The target is a TolC family protein from Gammaproteobacteria, or possibly one domain of it. The site is a long helical surface that mixes hydrophobic and charged side chains, and the starting design is a 63-residue minibinder that lays two helices, joined by a short loop, along it.

Target sequence: MVMSISVPLGTRRRSAYSVSEVDYELSALKSRREAQMLELNQELFGVYQQLRQAQLEVTSVRERQLPKAEQAMNQSRRGFEEGRFSYLALSQAQKTLFDLREREVESAALYLRLLVEADRLT

Starting binder: MSKEEKVKELEKASKELKKASKEFLKASKNPGDSKNYDKSYEAYEKASKKYEKAYKAFFKALQ

Every structure and outcome here is computed by a prediction model rather than measured in an assay. Each step makes one swap in the binder and is compared with the current lead, the best design up to that point.

Is Y41E favourable or unfavourable for binding? Unfavourable, by prediction. Tyr41, on the binder's second helix, rests against target Arg77. Glutamate keeps that contact and adds a salt bridge, but it also brings a negative charge close to target Glu81. Elsewhere, other salt bridges form while binder Tyr44 loses its hydrogen bond to target Arg101. The repulsion and the missing ring may outweigh the new charge pairs. The starting design remains the current lead.

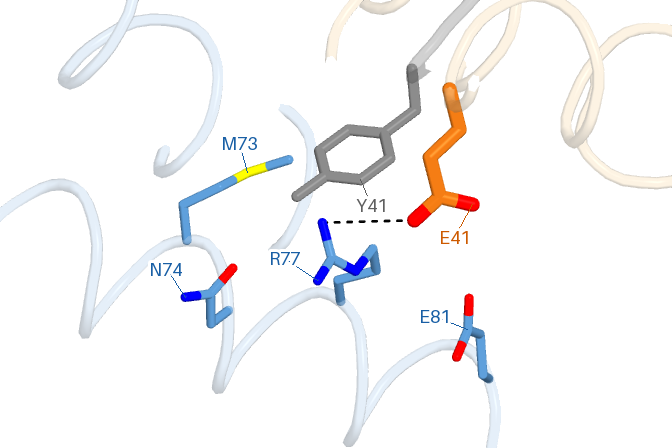
Y41E beside target Met73, Asn74, Arg77 and Glu81, with the old side chain in gray, the new one in orange and target residues in blue. Throughout, dashed lines are the polar contacts of just the one model drawn; the text follows the consensus of the predictions, so the two can differ.

After S28A, how well does this binder bind? Probably better than before, the model predicts. Ser28, near the end of the binder's first helix, hydrogen-bonds to target Gln94. Alanine gives up that bond and, as the binder shifts, nestles against target Phe80 and Tyr87. A small nonpolar group plausibly suits these rings, although contacts also change far along the helix, so the gain may not be purely local. S28A is carried forward in the current lead.

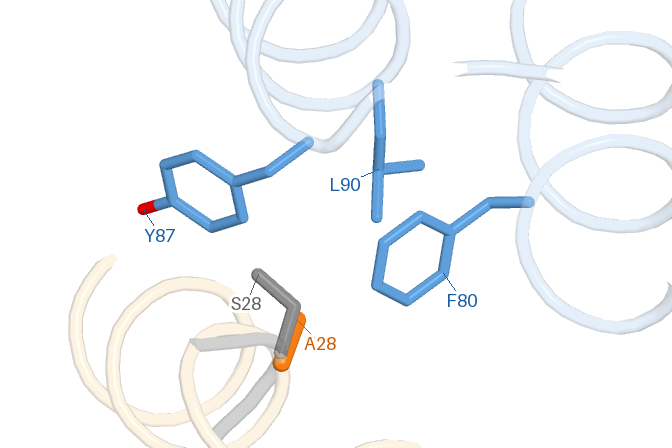
S28A with target Phe80, Tyr87 and Leu90, the old binder overlaid on the new pose.

Is there any binding penalty from Y51D? Yes, a large predicted one. Tyr51, in the binder's second helix, lies against target Arg101 and Val105 and hydrogen-bonds to Glu104. With aspartate, the model cannot place the binder reliably, so there are no new contacts to read. A short acid would probably cover little of this surface and could repel Glu104.

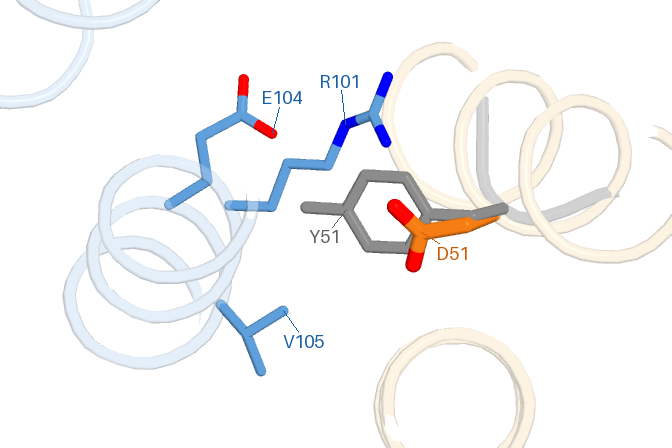
Y51D with target Arg101, Glu104 and Val105, the variant overlaid on the earlier pose.

Does L25N help or hurt binding? It is predicted to hurt badly. In the current lead, Leu25 on the binder's first helix sits among target Tyr87, Leu90, Ser91 and Gln94, and its backbone hydrogen-bonds to Tyr87. Asparagine touches only target Phe98, in a shifted pose. A polar amide seems a poor substitute for leucine in this partly hydrophobic cluster.

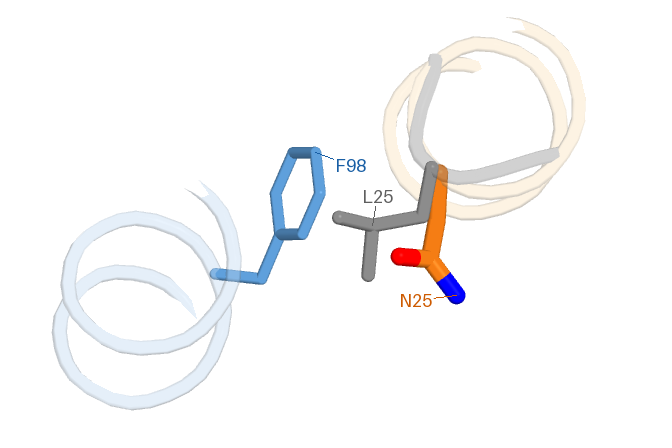
L25N with target Phe98, the old binder overlaid on the new pose.

How well does the binder do with L25F instead? It is expected to bind far less well than the current lead. Phenylalanine keeps contact with target Tyr87 but loses leucine's other partners and the backbone hydrogen bond. The salt bridge from binder Lys18 to target Glu102 also goes, as does the hydrogen bond from binder Ser21 to target Gln94. Hydrophobicity alone is apparently not enough here, and leucine's size and shape probably matter too.

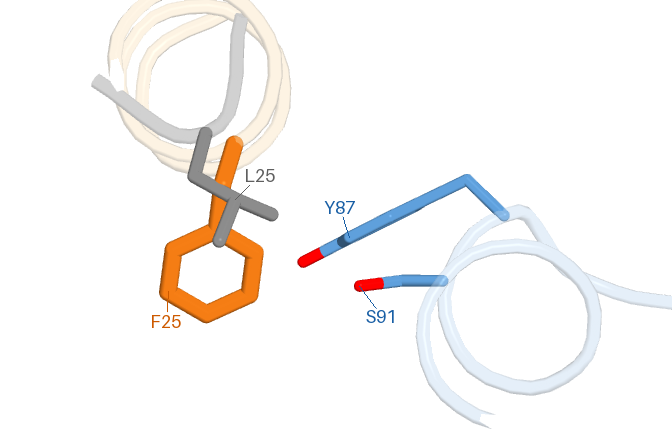
L25F with target Tyr87 and Ser91, the old binder overlaid on the new pose.

Does F59Y carry a binding penalty? Yes, a heavy one in the prediction. Phe59, near the end of the binder's second helix, lies against target Val58 and Ala108. Tyrosine adds just a hydroxyl, yet the binder shifts and the residue trades those nonpolar contacts for a hydrogen bond to target Gln55. The hydroxyl may be hard to accommodate where the plain ring sits.

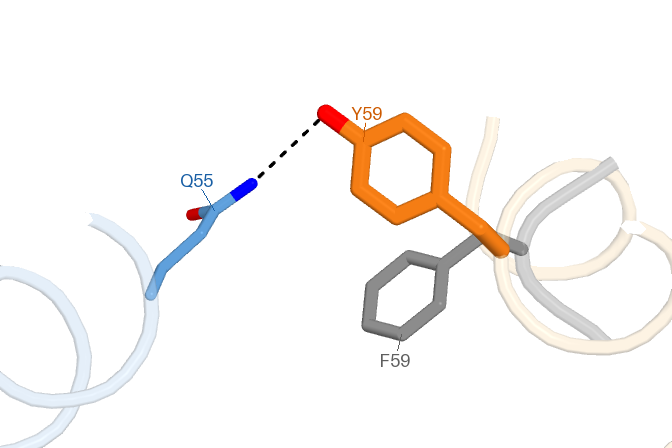
F59Y with target Gln55, the old binder overlaid on the new pose.

Is L25K favourable or unfavourable? Strongly unfavourable for predicted binding. Like asparagine, lysine leaves the cluster around target Tyr87 and Leu90 and meets Phe98 as the pose moves. Binder Pro31 picks up Tyr87 and Leu90, but that does not rescue the design. With polar, aromatic and charged replacements all falling far short, a medium-sized, branched hydrocarbon looks like the best fit at position 25.

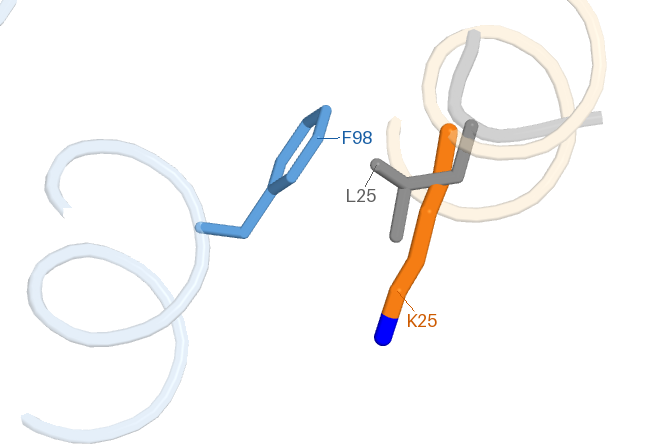
L25K with target Phe98, the old binder overlaid on the new pose.

After Y37R, how well does this binder bind? Probably much less well, going by the model. Tyr37, early in the binder's second helix, touches target Phe80 and Glu81 and hydrogen-bonds to the latter. Arginine could in principle pair with that glutamate, but no salt bridge appears. It lies against target Tyr87 instead, and in the shifted pose binder Val7 loses target Ala109 and Leu112. Tyrosine's combination of ring and hydroxyl seems to serve this mixed surface better.

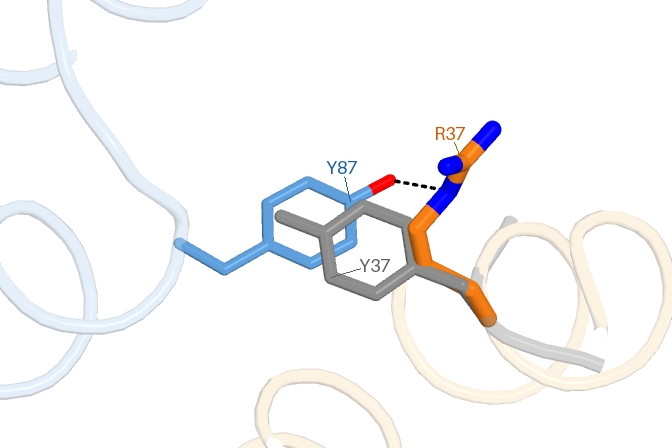
Y37R with target Tyr87, the old binder overlaid on the new pose.

Is there a binding cost to L62F? Yes, the computed cost is large. Leu62, at the binder's C-terminal end, leans on target Tyr111. Phenylalanine meets target Leu115 instead, and the binder shifts. The larger ring may disturb the fit, but both arrangements are reasonable hydrophobic pairings, and the contacts do not explain the size of the drop.

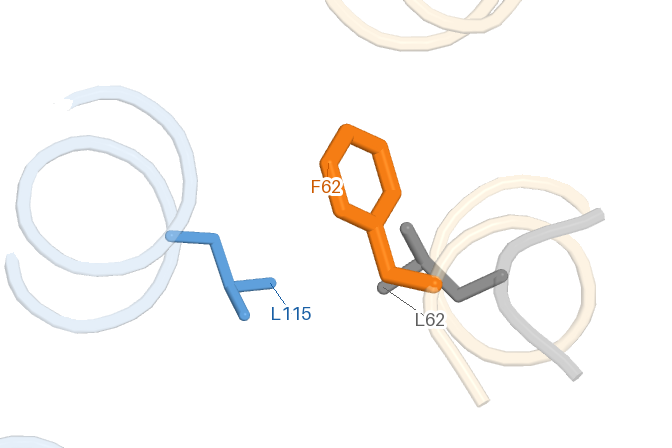
L62F with target Leu115, the old binder overlaid on the new pose.

Does A28F work for or against binding? Heavily against it, in the prediction. Binder Ala28 is tucked against target Phe80 and Tyr87, and with phenylalanine in its place no dependable pose emerges. Aromatic neighbours might seem to invite another ring, but the likely reading is that the space holds a methyl group and little more.

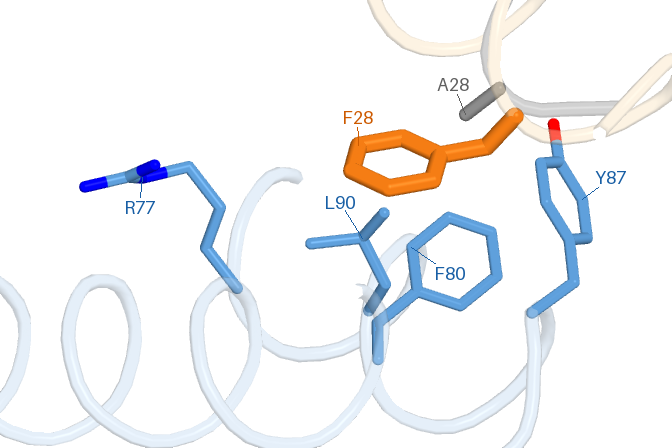
A28F with target Arg77, Phe80, Tyr87 and Leu90, the variant overlaid on the earlier pose.

How does the binder fare after F59I? It is predicted to bind far less well. Where binder Phe59 reaches target Val58 and Ala108, isoleucine makes no consistent contact with the target, and the pose shifts. Isoleucine is hydrophobic, but shorter and branched close to the backbone. Taken with F59Y, this suggests that the position needs both the reach of a ring and a nonpolar tip.

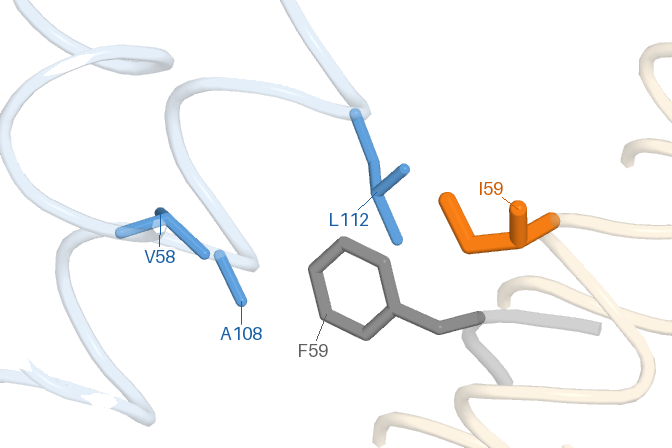
F59I with target Val58, Ala108 and Leu112.

Any binding penalty from F58K? Yes, a severe one is predicted. Phe58, on the binder's second helix, covers target Ala108 in a hydrophobic stretch that includes Leu112. With lysine, the model finds no pose it can trust. Replacing the ring with a flexible, charged chain probably removes useful packing and puts a charge against a nonpolar surface.

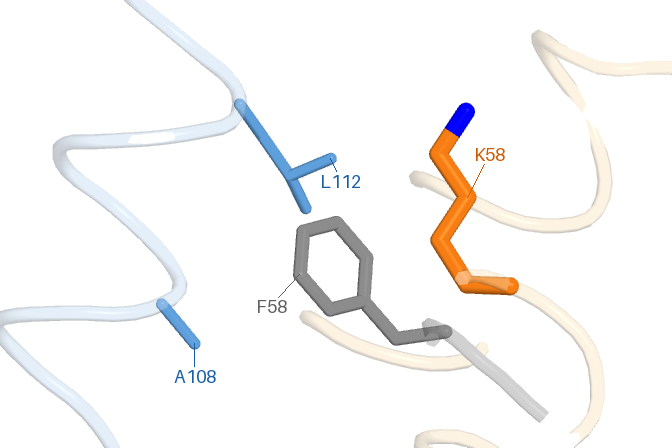
F58K with target Ala108 and Leu112.

Is K18L favourable or unfavourable for binding? Favourable, the model predicts. Lys18, midway along the binder's first helix, touches target Phe98 and forms a salt bridge with Glu102. Leucine gives up the bridge and fits against target Arg101, Glu102 and Val105. The binder shifts, bringing its Ser14, Lys22 and Phe24 onto target Val105, Phe98 and Met73, respectively. Covering the valine and the hydrocarbon stems of charged residues may be worth more than the charge pair.

Binder Lys3, Val7 and Leu10 lose contacts in this step, as they do in several of the poorer variants, so those losses alone say little about the outcome. K18L joins S28A in the current lead.

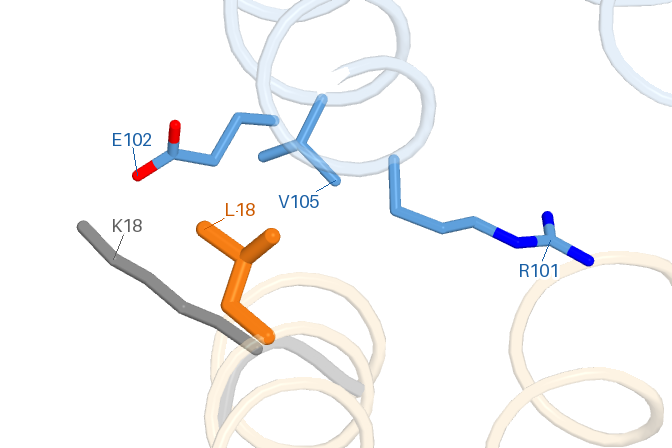
K18L with target Arg101, Glu102 and Val105, the old binder overlaid on the new pose.

After E52V, how well does this binder bind? Far less well than the current lead, by prediction. Glu52, on the binder's second helix, forms a salt bridge with target Arg62. Valine has no lasting contact with the target, and the binder adopts a different pose altogether. Unlike the bridge from binder Lys18, this one may help hold the binder in register, and valine offers nothing in exchange.

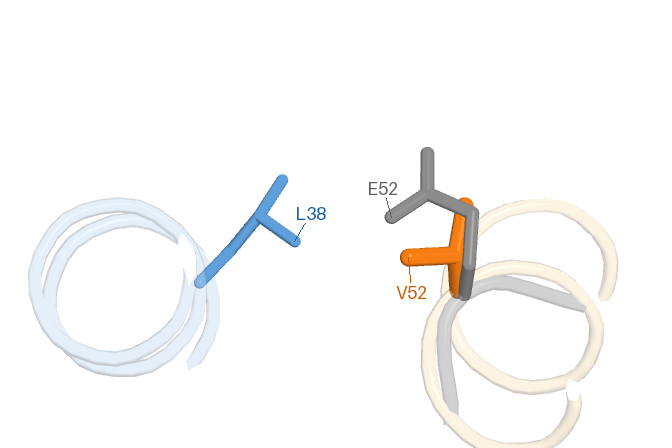
E52V with target Leu38, the old binder overlaid on the new pose.

Does Y55E bring a binding penalty? Yes, a large one is expected. Tyr55, a turn further along the binder's second helix, lies across target Val58 and Arg62. Glutamate might seem a natural partner for the arginine, but the model gives no reliable placement for the variant. As with Y41E, an acid appears unable to replace a ring beside a target arginine, perhaps here because it would also leave Val58 poorly covered.

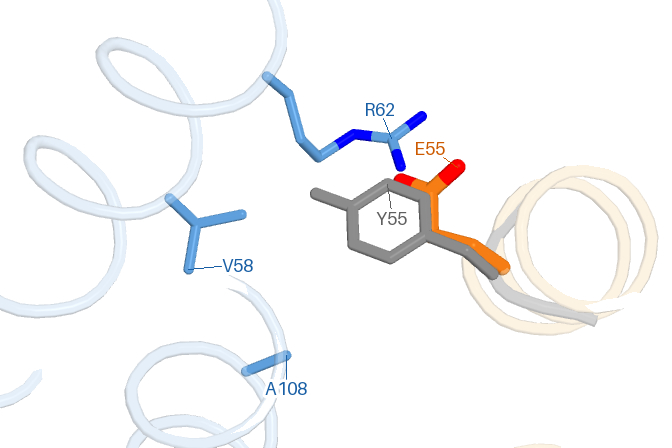
Y55E with target Val58, Arg62 and Ala108, the variant overlaid on the earlier pose.

Is A28S favourable or unfavourable? Neither; it looks neutral for predicted binding. In the pose that comes with Leu18, binder Ala28 sits against target Ser91 and Gln94 rather than the aromatic pair. Serine keeps those contacts and adds a hydrogen bond to Ser91. Alanine's earlier advantage therefore seems to depend on its surroundings, with either small residue fitting this more polar setting. The current lead keeps Ala28.

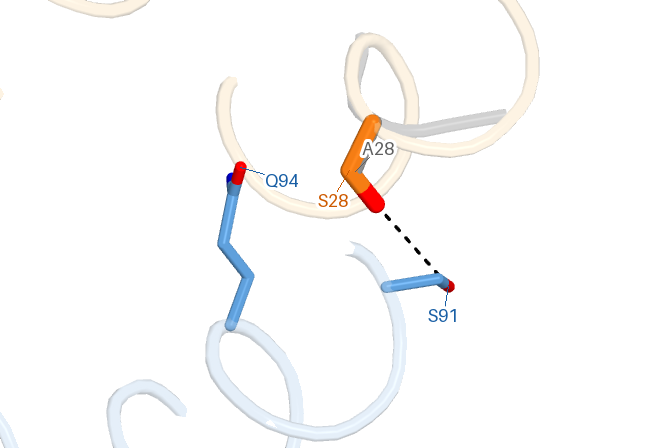
A28S with target Ser91 and Gln94.

Which design comes out best overall? The one carrying S28A and K18L, which is predicted to bind far better than the start and has a confidently modelled interface.

Final binder: MSKEEKVKELEKASKELLKASKEFLKAAKNPGDSKNYDKSYEAYEKASKKYEKAYKAFFKALQ

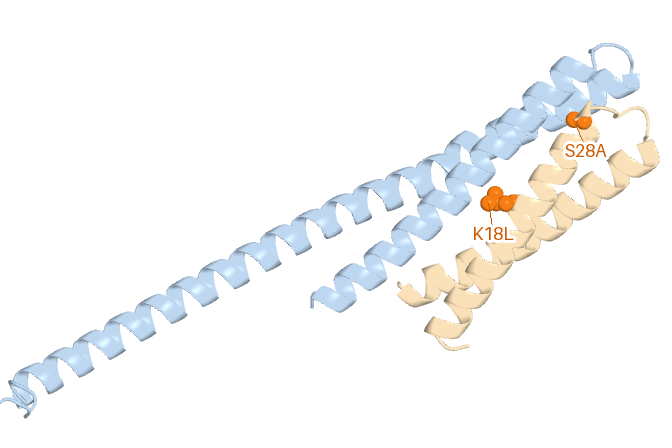
The final complex, with the target in pale blue, the binder in pale orange and the side chains that differ from the start as orange spheres.

What does this target want from a binder? On the binder's first helix, the predictions favour leucine at 18 against target Arg101, Glu102 and Val105, and leucine at 25, which ends up against target Gln94, Lys95 and Phe98. They favour a small residue at 28, where alanine and serine do about equally well once Leu18 is present.

On the second helix, they favour keeping a row of aromatics: Tyr37 and Tyr41 around target Arg77, Tyr51 against target Glu104 and Val105, and Tyr55 across target Val58 and Arg62, with binder Glu52 pairing with that same arginine. Binder Phe58, Phe59 and Leu62 finish the row on the hydrophobic patch of target Tyr111, Leu112 and Leu115. Binder Pro31, Tyr44 and Ser48 also contact the target, but no swap tests them.

The predictions argue against trading these aromatics for charged residues, even where a salt bridge looks available, and against bulk at 28 or loss of the acid at 52. They also discourage assuming that similar side chains are interchangeable, since even conservative swaps at binder positions 25, 59 and 62 bring large computed losses.